# An antibody Fv against the central strand of a DUF4255 domain

The target is a DUF4255 domain-containing protein from Acetobacteraceae. The antibody covers a mostly polar, arginine-rich surface: a central strand, flanked by helices on one side and loops on the other. Every structure and outcome here was computed by a prediction model, and none has been tested at the bench.

Target sequence: MDGSILGDASLSLQRMLEDEIRISFPDTSVSLESPKLARPNAPGEMVVSLWLHRVSRQADMLNHPPRRIGPDRVEAPRLPIDLHFLATPLGGDAVTRQRLLGVTLQALQANAVLAADRLAAPLVAAGIDALRLHLEPYDTEDLARLWHALSEPFELCAAYVVDFVLLPAGSQPRPAARVVDRRLRFGAAPAVAG

Starting Fv, heavy chain then light chain: VH: QVQLVQSGGEVKKPGASVKVSCKASGYIFRQSDISWVRQAPGQGLEWMGWISPRNGKTNYEQKFQGRVTMTTDTSTGTAYMELRSLTSDDTAVYYCARDNNEIYGVDPEDGLDVWGQGTTVTVSS VL: DIQLTQSPDSLAVSLGERATINCKSSQSLYDEFFEINELAWYQQKPGQPPKLLIYWGSTRASGVPDRFSGSGSGTDFTLTISSLQAEDVAVYYCQQRYTAPYTFGGGTKVDIK

Predicted starting complex, target first:
């Protein structure tokens, strides 16, 4: 499993959110750029910026040793990282942006677990079983600090944290592939003893 | 300025409890964990555990399991560490520290990058 | 649990000379996914809280002078002070951040010779 999974996760989220939004806003796109770079040029154009602005390690799951789950079985290694996204409606007038945010929140809440059939193929091949999305309840001061870093006027937005659910060891819901087999050795020292 | 300001020193009797507060300011409190580290007189640093303000999860070092409770109040940006059933071996300076795990972002760092001033707890008869 | 062994326990170094502190881990601290070593170094001056110097084995924290450098990988790590200054008199600790409990080394006291 390599670092390309960050981009593949972003693409999977982009596709899901765009599909959901376009039910109500057919001409709206989802950009992975920051709000500053994603801002539309035309007055009637609408974009949702879905910006990965921070990557952190989950301290509670960081490099835990495999746990026993039975006499002859050990829990697979985890990939304990958090992806921090900011979803920002841009363009149009204020009421339209507020409606778009509402649709955006509904889509993210309805798809809080994005299962393997909704993921980019490389994620599935790497042993990612799902993405989980969690609302990150920032207060006003927190958002001000984030928008200050953008050097942009504040926009109405929603913050989400996304994490990876890995396929458990010994489970084989996917067809056998070389990548899946190498994935089961991910994070293990070459000397499996010890 | 990122700061962690701890409550003042305390003198306790064996068997009592102590609750140390750690007030955070200058950063987004929910984005980083808080570790608690203690140092007995003349000794090295001893990691006690951490708490994540994001979800309230904790991880305690085994020797403190059952005697320690770590909590946060996200509305005030304050972390707390309560240590119960004190003995003279618990005499130490107790530190809170921001446990930064940011790999990518505005200011990535990893480790205990900001420390409180320390709270001296003395356990004596 | 991961044990960290620091050496030496103490050292005395003349002003302007190199100080070298070692930290050995009972198991590898290398994270293959992020390609980082989960080892940090801290400085603690008398009467003060510790201060982060180095993280990921070799990355200097903000505001740390260039004379401090970290090196090593896997199980063997080194903190080097290339030209010891008077203000560098302190105890230095390594910490592994690979898996809980996030243990510290025993410390190395650095004094001026």

Residues are numbered sequentially along each chain, not by an antibody scheme.

Target residues H53 to R57 form the middle of the covered surface. In the starting design, the first reference, CDR-H3 ran along them, with backbone-to-backbone hydrogen bonds from heavy N101 to R57 and from heavy I103 and Y104 to V55. CDR-H1 lay towards target Y138, D142 and R145, while the light chain covered R57, N63, L79 and I81.

## CDR-H3 and CDR-L1 over the central strand

The first variant joined heavy G26A + I103F. In CDR-H1, G26 gave a backbone hydrogen bond to target R145; in CDR-H3, I103 bonded to V55 through its backbone and packed on R57. The calculation disfavored the pair. The model reached no dependable placement, so neither the new contacts nor the mutation responsible could be identified, and the reference stood.

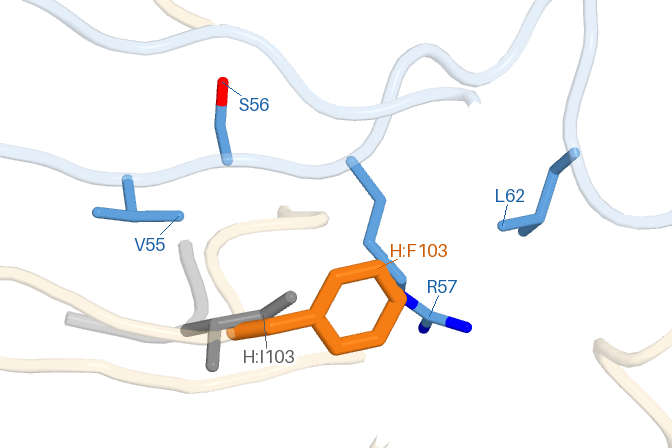
Heavy I103F, with the old side chain in gray, the new one in orange and target residues V55, S56, R57 and L62 in blue. These views use one predicted model apiece and draw its polar contacts as dashes; the description keeps to bonds found in a majority of the models.

Heavy Y104F removed a hydroxyl from CDR-H3. Y104 had packed on target V55 and shared a backbone hydrogen bond with it. The outcome was a predicted loss, and the reference was kept. Without a reliable pose, the contacts offered no explanation.

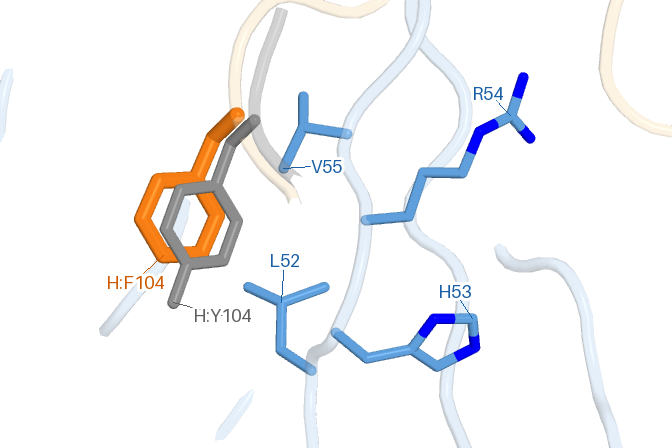
Heavy Y104F near target residues L52, H53, R54 and V55.

Light F34Y added a hydroxyl in CDR-L1, where F34 rested on target R57 and I81. The prediction was essentially level, so F34 stayed. Y34 packed on R57, L62 and F186, and its side chain bonded to the backbone of P80. The ring was retained, which may be why the swap was tolerated.

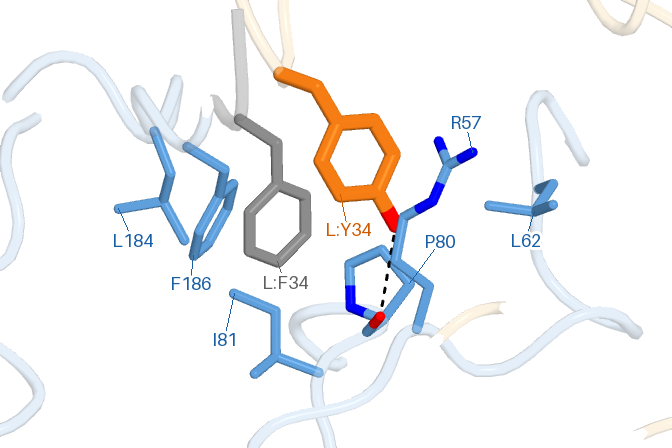
Light F34Y with target residues R57, L62, P80, I81, L184 and F186.

## CDR-H1 and the light-chain flank

Heavy Q31E exchanged a neutral CDR-H1 side chain for an acid. Q31 had packed on target R54, bonded to it through its backbone, and hydrogen-bonded to Y138 with its side chain. The modelled interface improved, and E31 entered the reference. It kept those contacts and also packed on Y138, which may have helped. Nearby, heavy R30 and heavy R54 gained salt bridges with target E136.

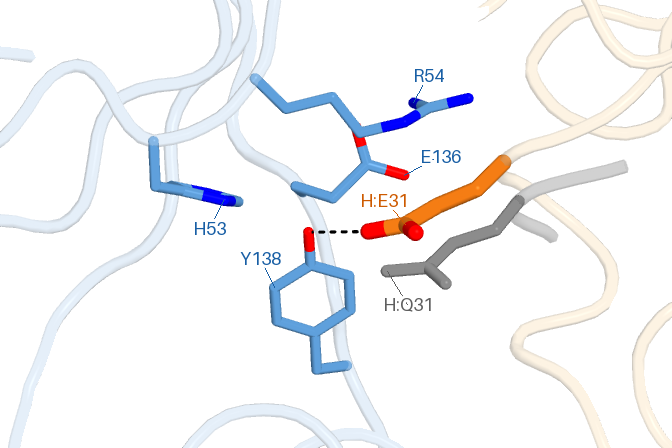
Heavy Q31E beside target residues H53, R54, E136 and Y138.

Heavy R30G stripped away a neighboring CDR-H1 side chain, one that formed a salt bridge with target E136 and packed on P137 and Y138. The calculation disfavored it strongly, and R30 remained. No trustworthy pose emerged. Glycine can supply neither the charge nor the packing, a likely part of the problem.

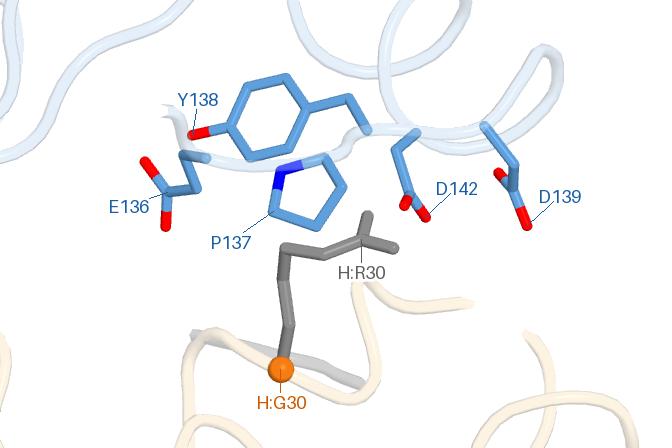
Heavy R30G near target residues E136, P137, Y138, D139 and D142.

Light F33Y altered a CDR-L1 ring that sat against target L79 and I81. A predicted loss followed, leaving the reference unchanged. The binder shifted, and Y33 packed on M1 and L79 but no longer on I81. The added polar hydroxyl probably suited this greasy patch less well than plain phenylalanine.

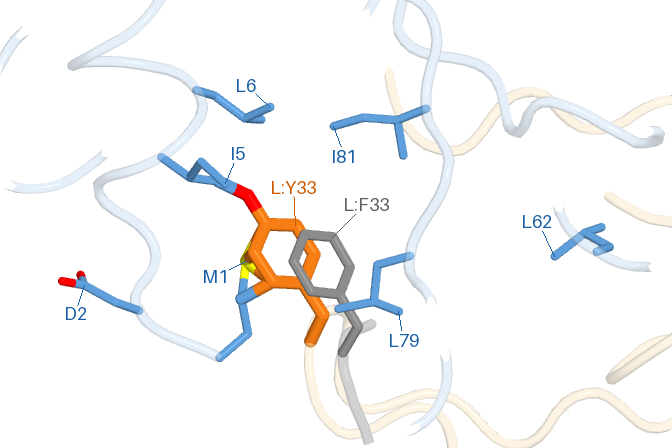
Light F33Y among target residues M1, D2, I5, L6, L62, L79 and I81.

Light D31Y replaced a CDR-L1 acid that hydrogen-bonded to target N63. The calculation saw little difference, and D31 was retained. In a shifted pose, Y31 packed on R57 and L62, while light F33 left L79 for D2 and G3. New aromatic packing may have offset the lost polar contact.

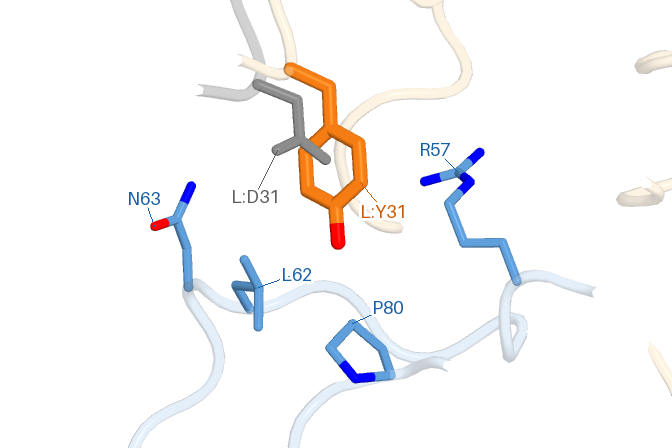
Light D31Y with target residues R57, L62, N63 and P80.

Heavy I28S put a small polar residue in CDR-H1 where isoleucine had packed on target Y138, D142 and R145. This brought a large predicted loss, and I28 stayed. The pose could not be trusted, but serine's smaller, less oily side chain probably could not replace that packing.

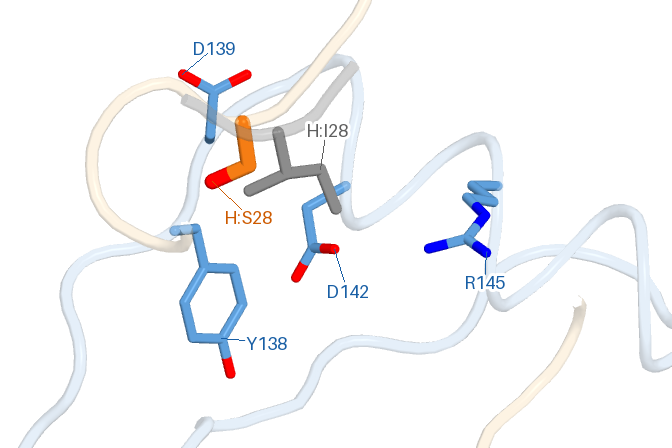
Heavy I28S near target residues Y138, D139, D142 and R145.

## CDR-H1, CDR-H3 and CDR-L3 around the strand

One variant combined heavy R30T with light I36D. R30 carried the E136 salt bridge and packed on target P137 and Y138; I36, in CDR-L1, had no steady contact. The result was about level with the reference, which was not replaced. T30 made only slight contact with E136, while D36 formed salt bridges with target R57 and R182. Those new charge pairs may have compensated for losing R30, but the mutations were not separated.

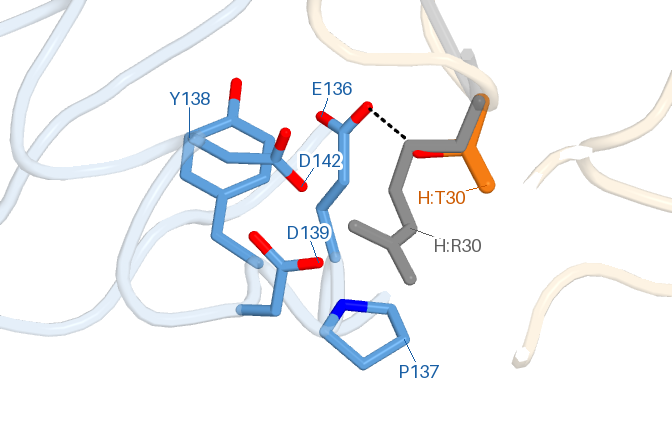
Heavy R30T with target residues E136, P137, Y138, D139 and D142.

Heavy Y104R placed a positive charge in CDR-H3, where tyrosine packed on target V55 and P190 and shared a backbone hydrogen bond with V55. The modelled interface deteriorated sharply, so the mutation was dropped. The V55 contacts survived a shift in pose, but packing on P190 did not. An extra positive charge on this arginine-rich surface may have been the larger burden.

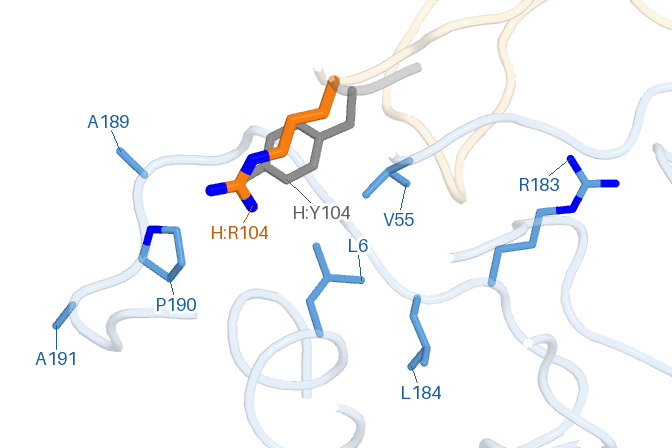
Heavy Y104R near target residues L6, V55, R183, L184, A189, P190 and A191.

Light A100F enlarged a CDR-L3 side chain that had made no steady contact. The calculation favored it, and F100 joined the reference. The pose shifted, and the new ring packed on target A59 and D60, probably using surface that alanine was too small to reach. Heavy N101 also gained a hydrogen bond to R57, while light F33 no longer packed on I81.

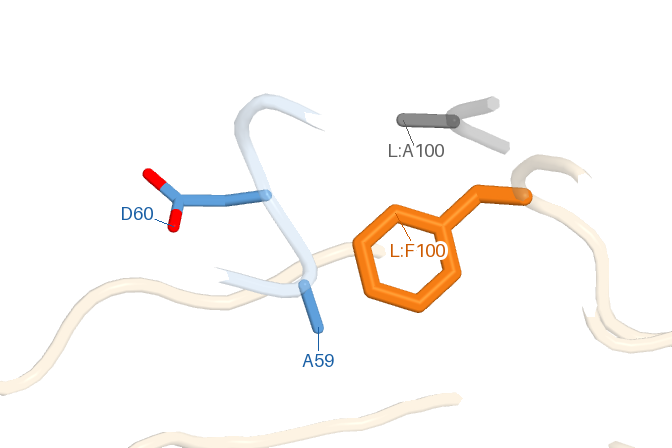
Light A100F against target residues A59 and D60.

Heavy E102Q neutralized a CDR-H3 acid that packed on target R54 and formed a salt bridge with it. The prediction hardly moved, and E102 was kept. Q102 still packed on R54, so retaining a side chain of similar size may have cushioned the loss of charge.

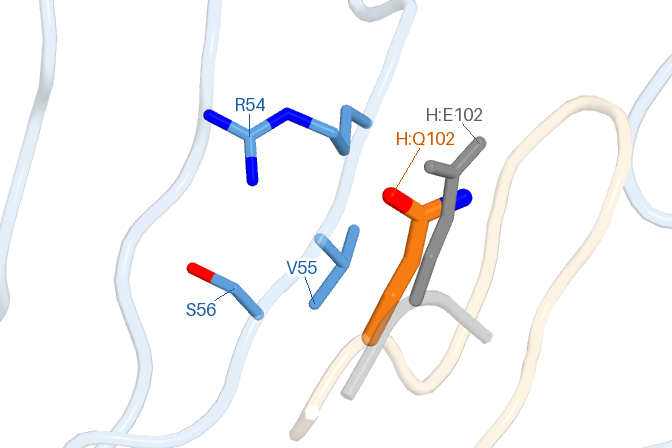
Heavy E102Q beside target residues R54, V55 and S56.

Heavy Y104F was then modelled again, this time with E31 and F100 present. Y104 now packed on target H53, R54 and V55, with its backbone bonded to V55. This time the outcome was about even, and tyrosine stayed. F104 kept the V55 contacts but not the packing on H53 and R54. The contacts do not show why the surrounding mutations made this change easier to accept.

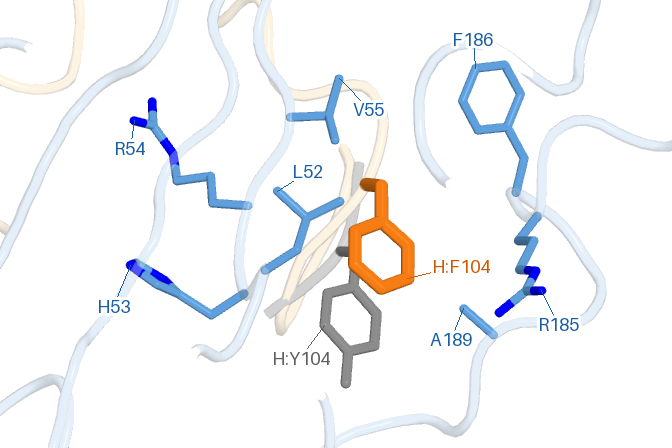
Heavy Y104F among target residues L52, H53, R54, V55, R185, F186 and A189.

## CDR-L1, CDR-L3 and the arginine side chains

Light D31S + E38K changed two CDR-L1 acids: D31 hydrogen-bonded to target N63, and E38 formed a salt bridge with R57. The calculation disfavored the pair by a wide margin, and the reference held. S31 lost steady contact, K38 placed like charge near R57, and the pose shifted, costing light Y98 its N63 contacts. Charge repulsion at K38 is a plausible contributor, though the share of each mutation is unknown.

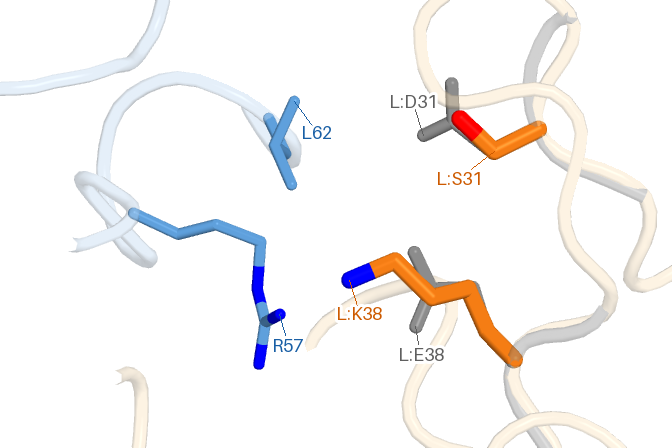
Light D31S + E38K near target residues R57 and L62.

Heavy R54N + light Y98E joined changes in CDR-H2 and CDR-L3. Heavy R54 had a salt bridge with target E136; light Y98 packed on N63 and bonded to it through its backbone. The outcome was a predicted loss, and neither mutation was adopted. N54 made no steady contact, E98 only grazed R57, L62 and N63, and heavy R30 lost its E136 salt bridge. Losing positive charge opposite E136 may have contributed, but the pair cannot assign blame.

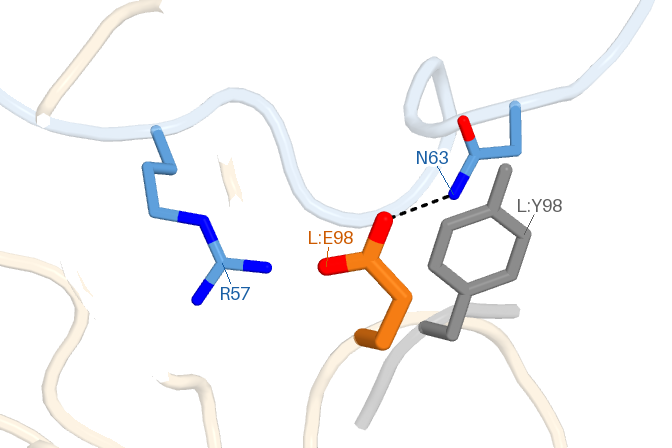
Light Y98E with target residues R57 and N63.

Heavy Y104E + light Y98F tested an acid in CDR-H3 alongside a ring without its hydroxyl in CDR-L3. Y104 packed on target H53, R54 and V55 and shared a backbone bond with V55; Y98 had the N63 contacts described above. The calculation put this variant near parity, so the reference was unchanged. E104 kept its V55 contacts, while F98 had only a weak touch on N63. Those surviving V55 contacts may have helped the pair hold its ground.

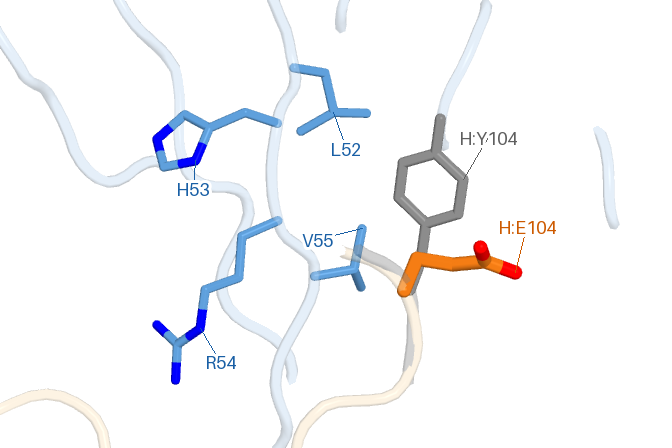
Heavy Y104E near target residues L52, H53, R54 and V55.

Heavy E31H + light E38D altered CDR-H1 and CDR-L1 together. E31 packed on target R54 and Y138, with hydrogen bonds to both and a salt bridge to R54; E38 had its salt bridge with R57. There was a predicted gain, and both mutations were carried forward. H31 kept the packing and hydrogen bonds without the R54 salt bridge, and D38 still paired with R57. Light D31 also gained a salt bridge with R57, which may have helped, but the credit cannot be divided.

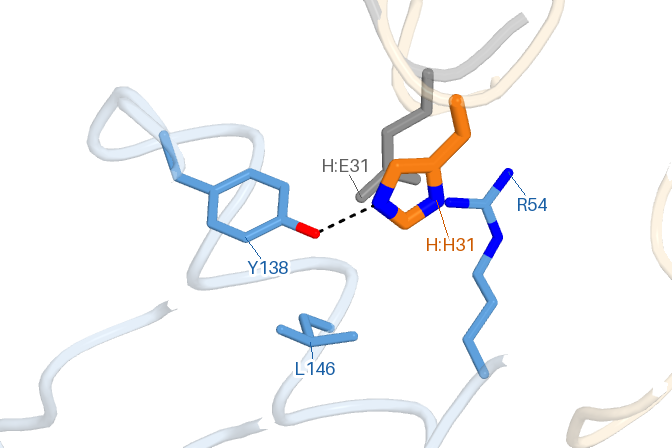
Heavy E31H beside target residues R54, Y138 and L146.

## The final complex

The best design overall was this E31H + E38D variant, which also carried light A100F. Relative to the start, its mutations were heavy Q31H, light E38D and light A100F. The calculation favored it by a large margin over the starting Fv, with a confidently modelled interface.

Final Fv, heavy chain then light chain: VH: QVQLVQSGGEVKKPGASVKVSCKASGYIFRHSDISWVRQAPGQGLEWMGWISPRNGKTNYEQKFQGRVTMTTDTSTGTAYMELRSLTSDDTAVYYCARDNNEIYGVDPEDGLDVWGQGTTVTVSS VL: DIQLTQSPDSLAVSLGERATINCKSSQSLYDEFFEINDLAWYQQKPGQPPKLLIYWGSTRASGVPDRFSGSGSGTDFTLTISSLQAEDVAVYYCQQRYTFPYTFGGGTKVDIK

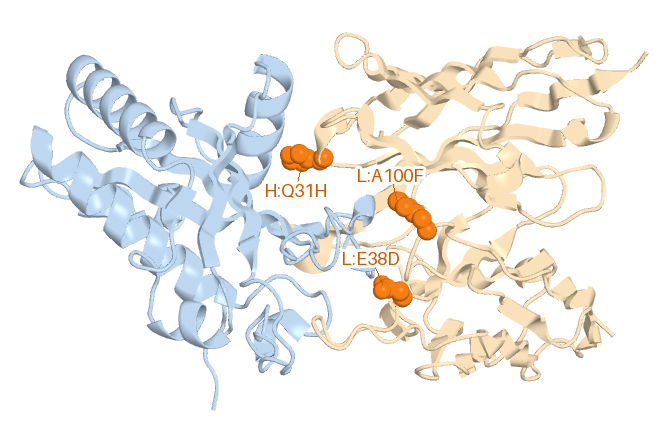
The whole final complex, with the target in pale blue, the binder in pale orange and the side chains that differ from the start as orange spheres.

## What this target wants from a binder

The predictions favored a CDR-H3 that follows the central strand, with backbone hydrogen bonds to target V55 and R57. At heavy 104, those V55 contacts were not enough by themselves: arginine kept them and was strongly disfavored. Phenylalanine depended on its surroundings, and glutamate was tolerated only in a pair.

In CDR-H1, heavy 28 called for an oily side chain over target Y138, D142 and R145; serine was strongly disfavored. Heavy 31 favored a side chain that packs on both R54 and Y138, as glutamate and histidine did, although histidine arrived with another mutation. Arginine at heavy 30 suited E136, and glycine there was a poor choice. Threonine held level only alongside light I36D.

On the light chain, position 33 favored phenylalanine over tyrosine against the greasy L79 area, whereas position 34 accepted either. A large aromatic at position 100 suited A59 and D60. Acids at position 38 matched target R57, and lysine there is best avoided, with the caution that it was tried only beside D31S. Position 31 tolerated tyrosine as well as aspartate.

The broad lesson is to answer the target's arginines with acids or well-packed side chains, keep positive charge for its acidic spots such as E136, and fill reachable gaps with aromatic rings. These remain modelled preferences, and whether any of these antibodies binds is unknown.